Varying a nanobody against a DinB-like protein

An aspartate stands out from the helical, largely nonpolar site where this nanobody meets its target, a DinB-like domain-containing protein from Gemmataceae. Every structure and binding effect described here is predicted by computation, and none is measured.

Target sequence: MTPPKHPAGEHQPNPNPTPESRAACVAQLESLADQLVAAVAGLDADQLGTKYVNWTIRQIIAHLADSHANAFIRFKWALTEDHPTIKAYKQWEWSQLPDGDLDPSLSIPLIAALHARWAYLVKQLRPKDFAKTFLHPEGGKVYTLDSALEMYAWHGRHHTAQITWIRQNRGW

Starting nanobody: EVQLVESGGGLVQAGGSLGLSCSASGLTVSDSYMGWYRQAPGKQREFVARIWILDLIRYADTVKGRFTISRDNAKNTVYLQMNSLKPEDTAVYYCSSVTTSLKLYWGQGTLVTVSS

A model of the two together, with the target as the first chain:
């Protein structure tokens, strides 16, 4: 069966973030590492090498670690500078580096620690801080911290759903 | 070789309590990302609770306030105390470990049945 482009649905921007919607995004960040453990439960080394289109399960999880480390740094730049331009990274080329093949047992604890620290930071922000911005140079897209928080919470769901889709499609 | 062995499952009435144990060998629970997960028939395995270094504890929303994860480092054992049990808590409960040794480990599971 052909893998869907958006197994967890397309990300939909929220034009009116609330304290409740922000808390839901934070909870999603806090839960991601534990959800990834569940998503790979019982898979052996060959199964972890199964691709969702272009990336193996191992690479999907390594990408989450890399992407969300970048995201955390971008949050800090936006909080400490005025509308900074962030550094884009070549996610495909990064995924092809040798650490993209690591067992998830190395990437998952990294995500857990990163997200605990990121969630702590977000919980301390004043409401006005969420309007701070950064510029992504590819495509010239501006993110507020609200829009970035929502996108990265969705991004975690998106990639977790790729793994669970593989399991369902294979009967694993 | 790593082994995780769950025990303490059984049949319990709704509103009752049950304590699960996970005895570990081949790893040190104090240094490991230790978790409890559960799987009902036909469902995907879902997160329940985990404990990590420095007693970094997290619970699934569905069990907060009712379940308590803990460990005894001297016995190399992780526990899950389950209170105020509901029929929807019925599942096979699995102990897990994520270690820096490049593997995710699982126990064999212990069945918990909560009757209404």
């Amino acid at each position: 069966m052909t893998p869907p482009k958006h197994p967890a649905g397309e990300h939909q921007p929220n034009p009116n973030p609330t304290p409740e919607s922000r808390a839901a995004c934070v909870a999603q960040l806090e839960s991601l590492a534990d959800q990834l453990v569940a998503a790979v439960a019982g898979l052996d080394a060959d199964q972890l090498g199964t691709k969702y289109v272009n990336w193996t399960i191992r690479q999907i999880i390594a990408h989450l670690a890399d992407s969300h480390a970048n995201a955390f740094i971008r949050f800090k730049w936006a909080l400490t500078e005025d509308h900074p331009t962030i550094k884009a990274y070549k996610q495909w080329e990064w995924s092809q580096l040798p650490d993209g093949d690591l067992d998830p047992s190395l990437s998952i604890p990294l995500i857990a620690a990163l997200h605990a620290r990121w969630a702590y930071l977000v919980k301390q922000l004043r409401p006005k801080d969420f309007a701070k911005t950064f510029l992504h140079p590819e495509g010239g897209k501006v993110y507020t911290l609200d829009s970035a928080l929502e996108m990265y919470a969705w991004h975690g769901r998106h990639h977790t759903a790729q793994i669970t889709w593989i399991r369902q499609n294979r009967g694993w | 070789e790593v082994q995780l062995v769950e025990s303490g499952g059984g049949l319990v009435q709704a509103g009752g309590s049950l304590g699960l144990s996970c005895s570990a060998s081949g790893l040190t629970v104090s240094d490991s990302y230790m978790g409890w997960y559960r799987q009902a028939p036909g469902k995907q395995r879902e997160f329940v609770a985990r404990i990590w270094i420095l007693d970094l504890i997290r619970y699934a929303d569905t069990v907060k306030g009712r379940f308590t994860i803990s460990r005894d480092n001297a016995k190399n054992t992780v526990y899950l105390q389950m209170n105020s049990l509901k029929p929807e808590d019925t599942a096979v409960y699995y102990c897990s470990s994520v270690t820096t040794s490049l593997k995710l480990y699982w126990g064999q599971g212990t069945l918990v049945t909560v009757s209404s």

Residues are numbered sequentially along each chain. The aspartate is target D34, and binder Y33, Y37, F47, R50 and R58 gather around it. Each variant is built from and compared with the reference, the best design up to that point.

Variant 1. V29→I in CDR1 and L54→A in CDR2 replace binder residues that make no stable contact with the target. With both introduced, predicted affinity rises. Neither new side chain engages the target either, so the contacts do not explain the gain, and neither substitution can be credited alone. Both enter the reference.

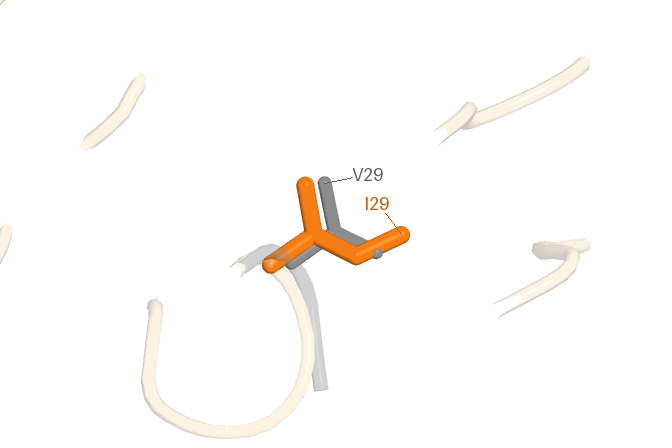
V29→I, with the old side chain in gray and the new in orange; target residues, blue in these close-ups, are too distant to appear. Throughout, dashed lines are the polar contacts of just the one model drawn; the text follows the consensus of the predictions, so the two can differ.

Variant 2. R50→H replaces a CDR2 arginine that forms a salt bridge with target D34. With it applied, modeled binding is greatly reduced, and no reliable binding arrangement emerges. Histidine is shorter and mostly uncharged at neutral pH, so it probably cannot supply the reach and positive charge that suit the aspartate. R50 stays.

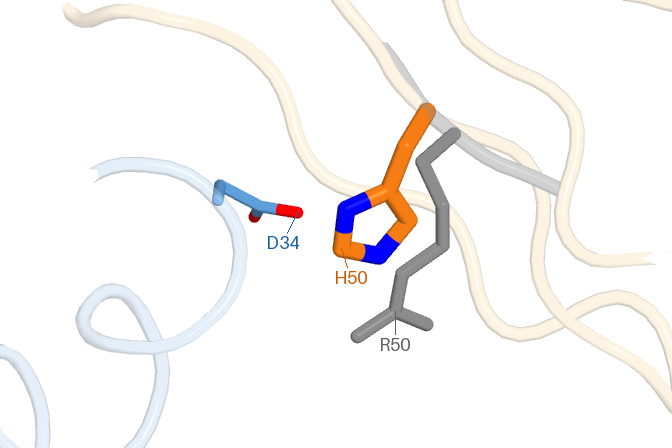
R50→H beside target D34.

Variant 3. T99→D changes a CDR3 residue that only grazes target S105. When it is modeled, the complex is stabilized. D99 likewise just brushes S105, and binder L104 loses its packing against target V37, so the contacts offer no clear reason for the improvement. D99 is carried forward.

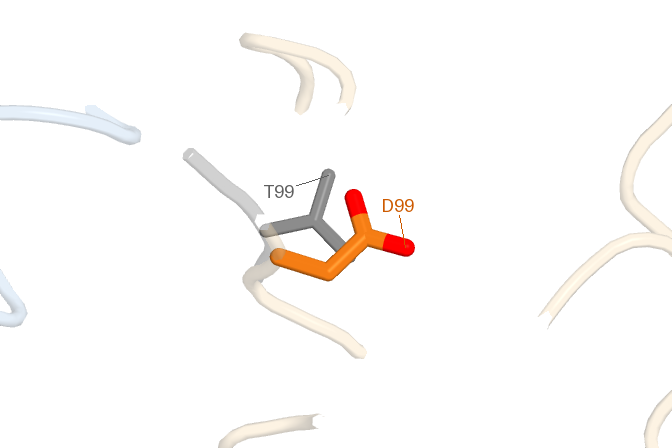
T99→D, with no target residue near enough to be drawn.

Variant 4. R50→G removes the side chain paired with target D34, while L56→P alters a CDR2 residue with no lasting target contact. According to the prediction, the pair makes the binder far worse at holding the target, and its placement becomes uncertain. As with histidine, losing the salt bridge is a likely cause, though proline may also distort the loop. Neither is kept.

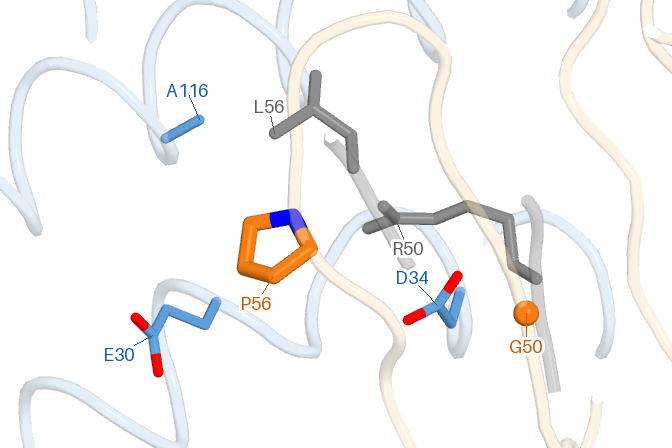
R50→G and L56→P with target E30, D34 and A116.

Variant 5. Y33→D replaces a CDR1 tyrosine that hydrogen-bonds to target D34 and rests against target A112; S96→V changes a CDR3 serine that skims target V37. The computed consequence is much weaker binding, with no dependable model of the complex. A carboxylate near D34 could be repelled, and valine could crowd the base of the loop, but the effects cannot be separated. The reference stands.

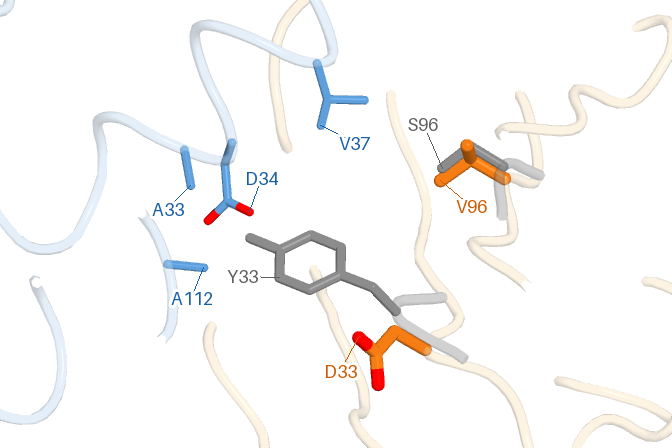
Y33→D and S96→V with target A33, D34, V37 and A112.

Variant 6. V98→I enlarges a CDR3 side chain lying against target S105 and P109. The predicted verdict is improved binding. I98 keeps those contacts and also reaches target I108, suggesting that the extra carbon fills nonpolar space. Elsewhere, binder Q44 gains a hydrogen bond to the target's T164 backbone and contact with R167, while binder K103 loses its backbone hydrogen bond to S105 and binder L104 its packing there. I98 joins the reference.

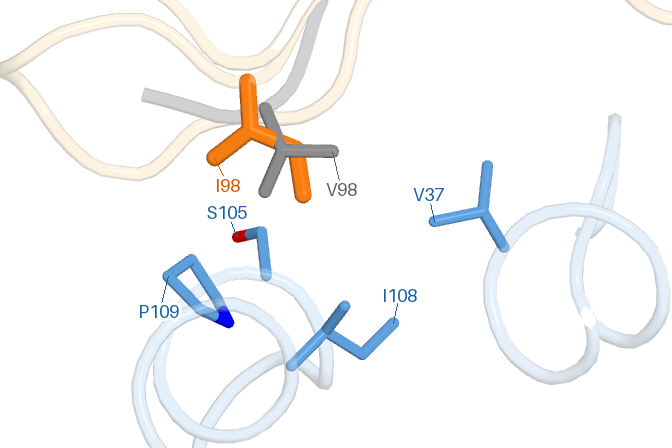
V98→I with target V37, S105, I108 and P109.

Variant 7. S96→R puts a long, charged side chain where the binder's serine lightly touches target V37. With it introduced, computed affinity falls sharply. The nanobody sits differently on the target, and R96 finds no consistent partner. Arginine probably does not fit beside this nonpolar surface in the earlier arrangement. S96 is retained.

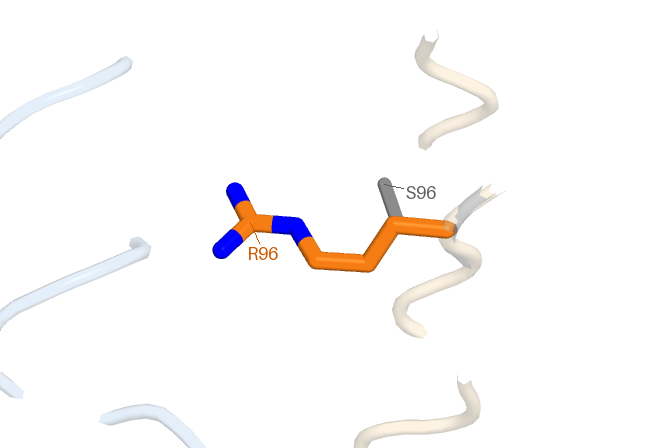
S96→R, with the old binder laid onto the new pose and no target residue close enough to show.

Variant 8. Y33→K replaces the tyrosine contacting target D34 and A112, and L104→Q replaces a CDR3 leucine in faint contact with target V37, V40 and S105. With both applied, predicted binding is severely reduced, and the binder cannot be placed with confidence. Lysine might seem a natural partner for D34, but binder R50 and R58 already supply positive charge there, and glutamine is a polar neighbor for valines. Either could be responsible, and both are discarded.

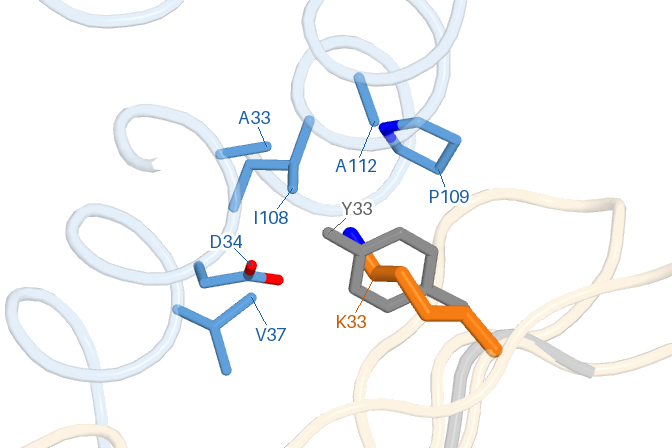
Y33→K, with the variant laid onto the earlier design's pose, near target A33, D34, V37, I108, P109 and A112.

Variant 9. L102→Y changes a CDR3 residue that leans on target L106 and hydrogen-bonds through its backbone to S105; L104→M changes the leucine that brushes target V37, V40 and S105. When they are modeled, the complex becomes more stable. Y102 preserves the contacts of its predecessor, while M104 settles against V37 and V40. Flexible methionine may fit these valines better than branched leucine, although its share of the gain is not isolated. Both pass into the reference.

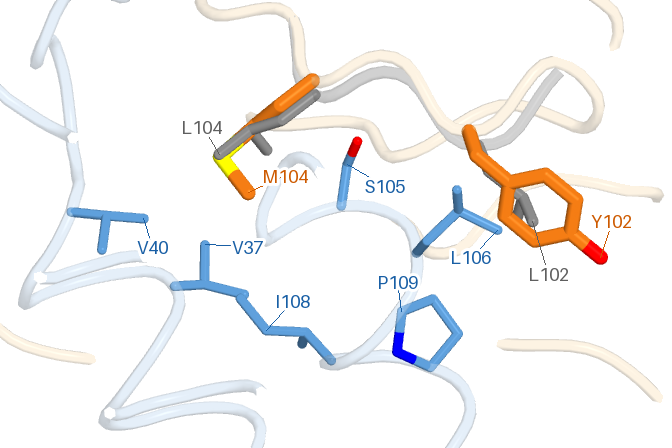
L102→Y and L104→M with target V37, V40, S105, L106, I108 and P109.

Variant 10. Y33→F removes the hydroxyl from the tyrosine bonded to target D34, and I98→F puts a ring where isoleucine meets target S105, I108 and P109. The prediction makes this binder much worse at holding the target. F33 still touches A112 but has no bond to D34, and F98 adds contact with target V37. Binder Q44 loses its hydrogen bond to target T164. The missing hydroxyl, an oversized ring at 98, or both may be to blame. Neither is adopted.

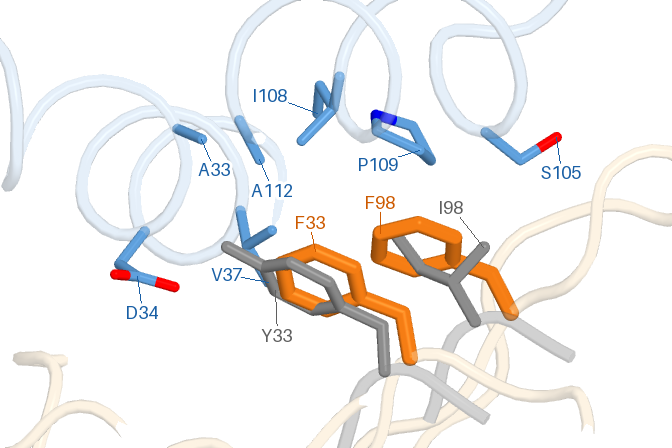
I98→F and Y33→F with target A33, D34, V37, S105, I108, P109 and A112.

Variant 11. Y33→M alone replaces the tyrosine that spans target D34 and A112. The modeled consequence is roughly preserved binding. M33 gives up both contacts and lies against target P109, and binder Q44 again loses its hydrogen bond to T164. Neither hydrogen bond therefore appears indispensable, perhaps because the new nonpolar contact compensates. With no clear gain, the reference keeps Y33.

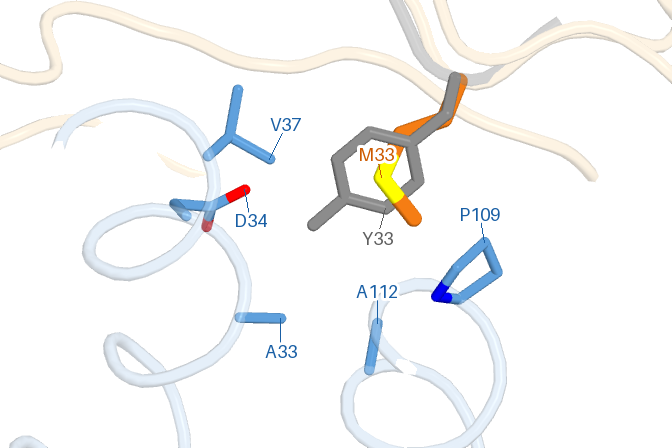
Y33→M with target A33, D34, V37, P109 and A112.

Variant 12. W52→L shrinks the CDR2 tryptophan covering target P109, A112 and A113, and M104→V shortens the side chain resting on target V37 and V40. The computed verdict is greatly reduced binding, without a trustworthy pose. Both substitutions plausibly leave nonpolar surface uncovered, but this variant cannot say which matters more. The reference is unchanged.

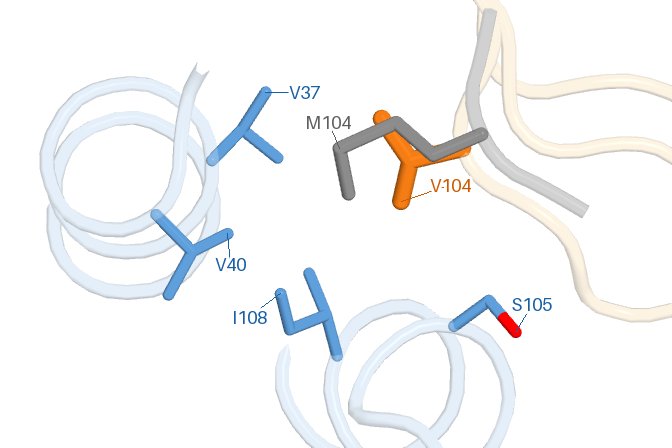
M104→V with target V37, V40, S105 and I108.

Variant 13. Y33→W enlarges the ring at target D34 and A112, while M104→L restores leucine in place of the methionine on target V37 and V40. With these introduced, predicted affinity falls. W33 spreads across target A33, D34, V37, I108 and A112 but lacks the hydrogen bond, and L104 makes only glancing contact. Binder Y102 gains target P109, while binder Q44 loses its hold on T164. Broader contact at 33 apparently does not offset the losses, and both substitutions are dropped.

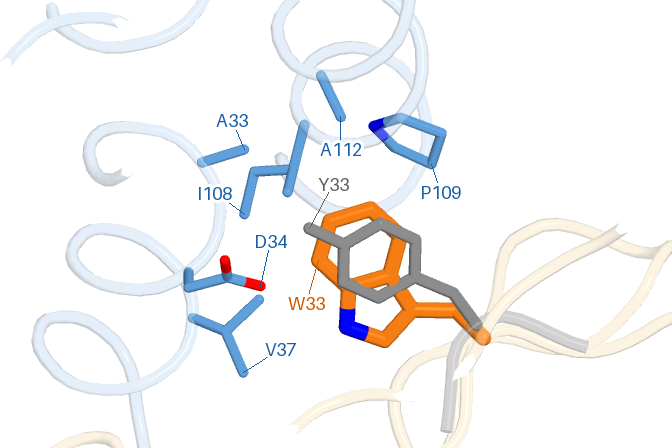
Y33→W with target A33, D34, V37, I108, P109 and A112.

Variant 14. Y33→G strips away the side chain contacting target D34 and A112, and Y102→W enlarges the residue at target S105 and L106. With both applied, expected binding is much reduced. G33 has no stable contact, whereas W102 keeps the earlier ones and adds target P109. Binder M104 gains target P104 and S105, but binder Y37 and Q44 lose their hydrogen bonds to the target backbone, and binder W52 leaves A113. A gap at 33 may shift the interface, though W102 could contribute. Neither is carried forward.

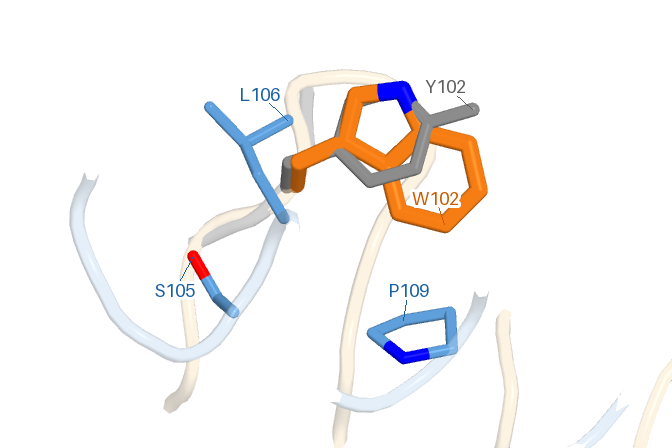
Y102→W with target S105, L106 and P109.

Variant 15. W52→L now appears alone, replacing the ring over target P109, A112 and A113. When it is modeled, the complex is strongly destabilized. L52 merely grazes A112, although binder Y33 gains contact with target V37 and a hydrogen bond to the D34 backbone. Leucine seems too small to cover this patch, which could also account for variant 12 and leaves the effect of M104→V unknown. W52 stays.

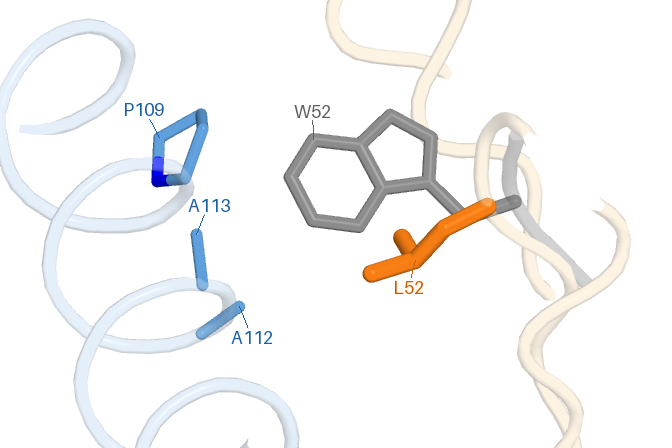
W52→L with target P109, A112 and A113.

The best design overall is variant 9, which carries V29→I, L54→A, V98→I, T99→D, L102→Y and L104→M. It is predicted to bind far better than the starting nanobody, and its interface is modeled with confidence.

Final nanobody: EVQLVESGGGLVQAGGSLGLSCSASGLTISDSYMGWYRQAPGKQREFVARIWIADLIRYADTVKGRFTISRDNAKNTVYLQMNSLKPEDTAVYYCSSIDTSYKMYWGQGTLVTVSS

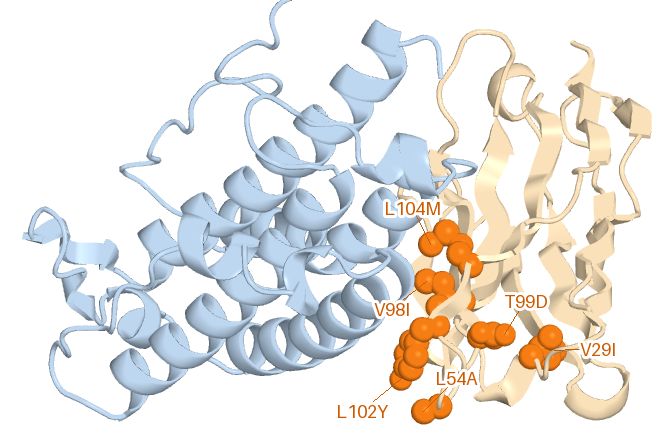
The final complex, with the target in pale blue, the binder in pale orange and side chains that differ from the start as orange spheres.

The predictions favor a binder that meets target D34 with positive charge and covers the nonpolar surface around it. Binder R50 should remain arginine; R58, never varied, also pairs with D34. Position 52 favors a broad tryptophan ring over target P109, A112 and A113, and position 33 accepts tyrosine or methionine. In CDR3, the favored design has isoleucine at 98 against target I108 and P109, methionine at 104 against V37 and V40, and tyrosine at 102 against L106, though the last two improve it only as a tested pair. The unvaried framework residues Y37, Q44, R45, F47 and W106 complete the interface.

The predictions argue against losing the charge at binder position 50, shrinking 52 to leucine or putting arginine at 96. Charge or glycine at 33, phenylalanine at 98 and glutamine at 104 also warrant caution, though each appears only alongside another substitution. Close fit seems to matter more than added bulk.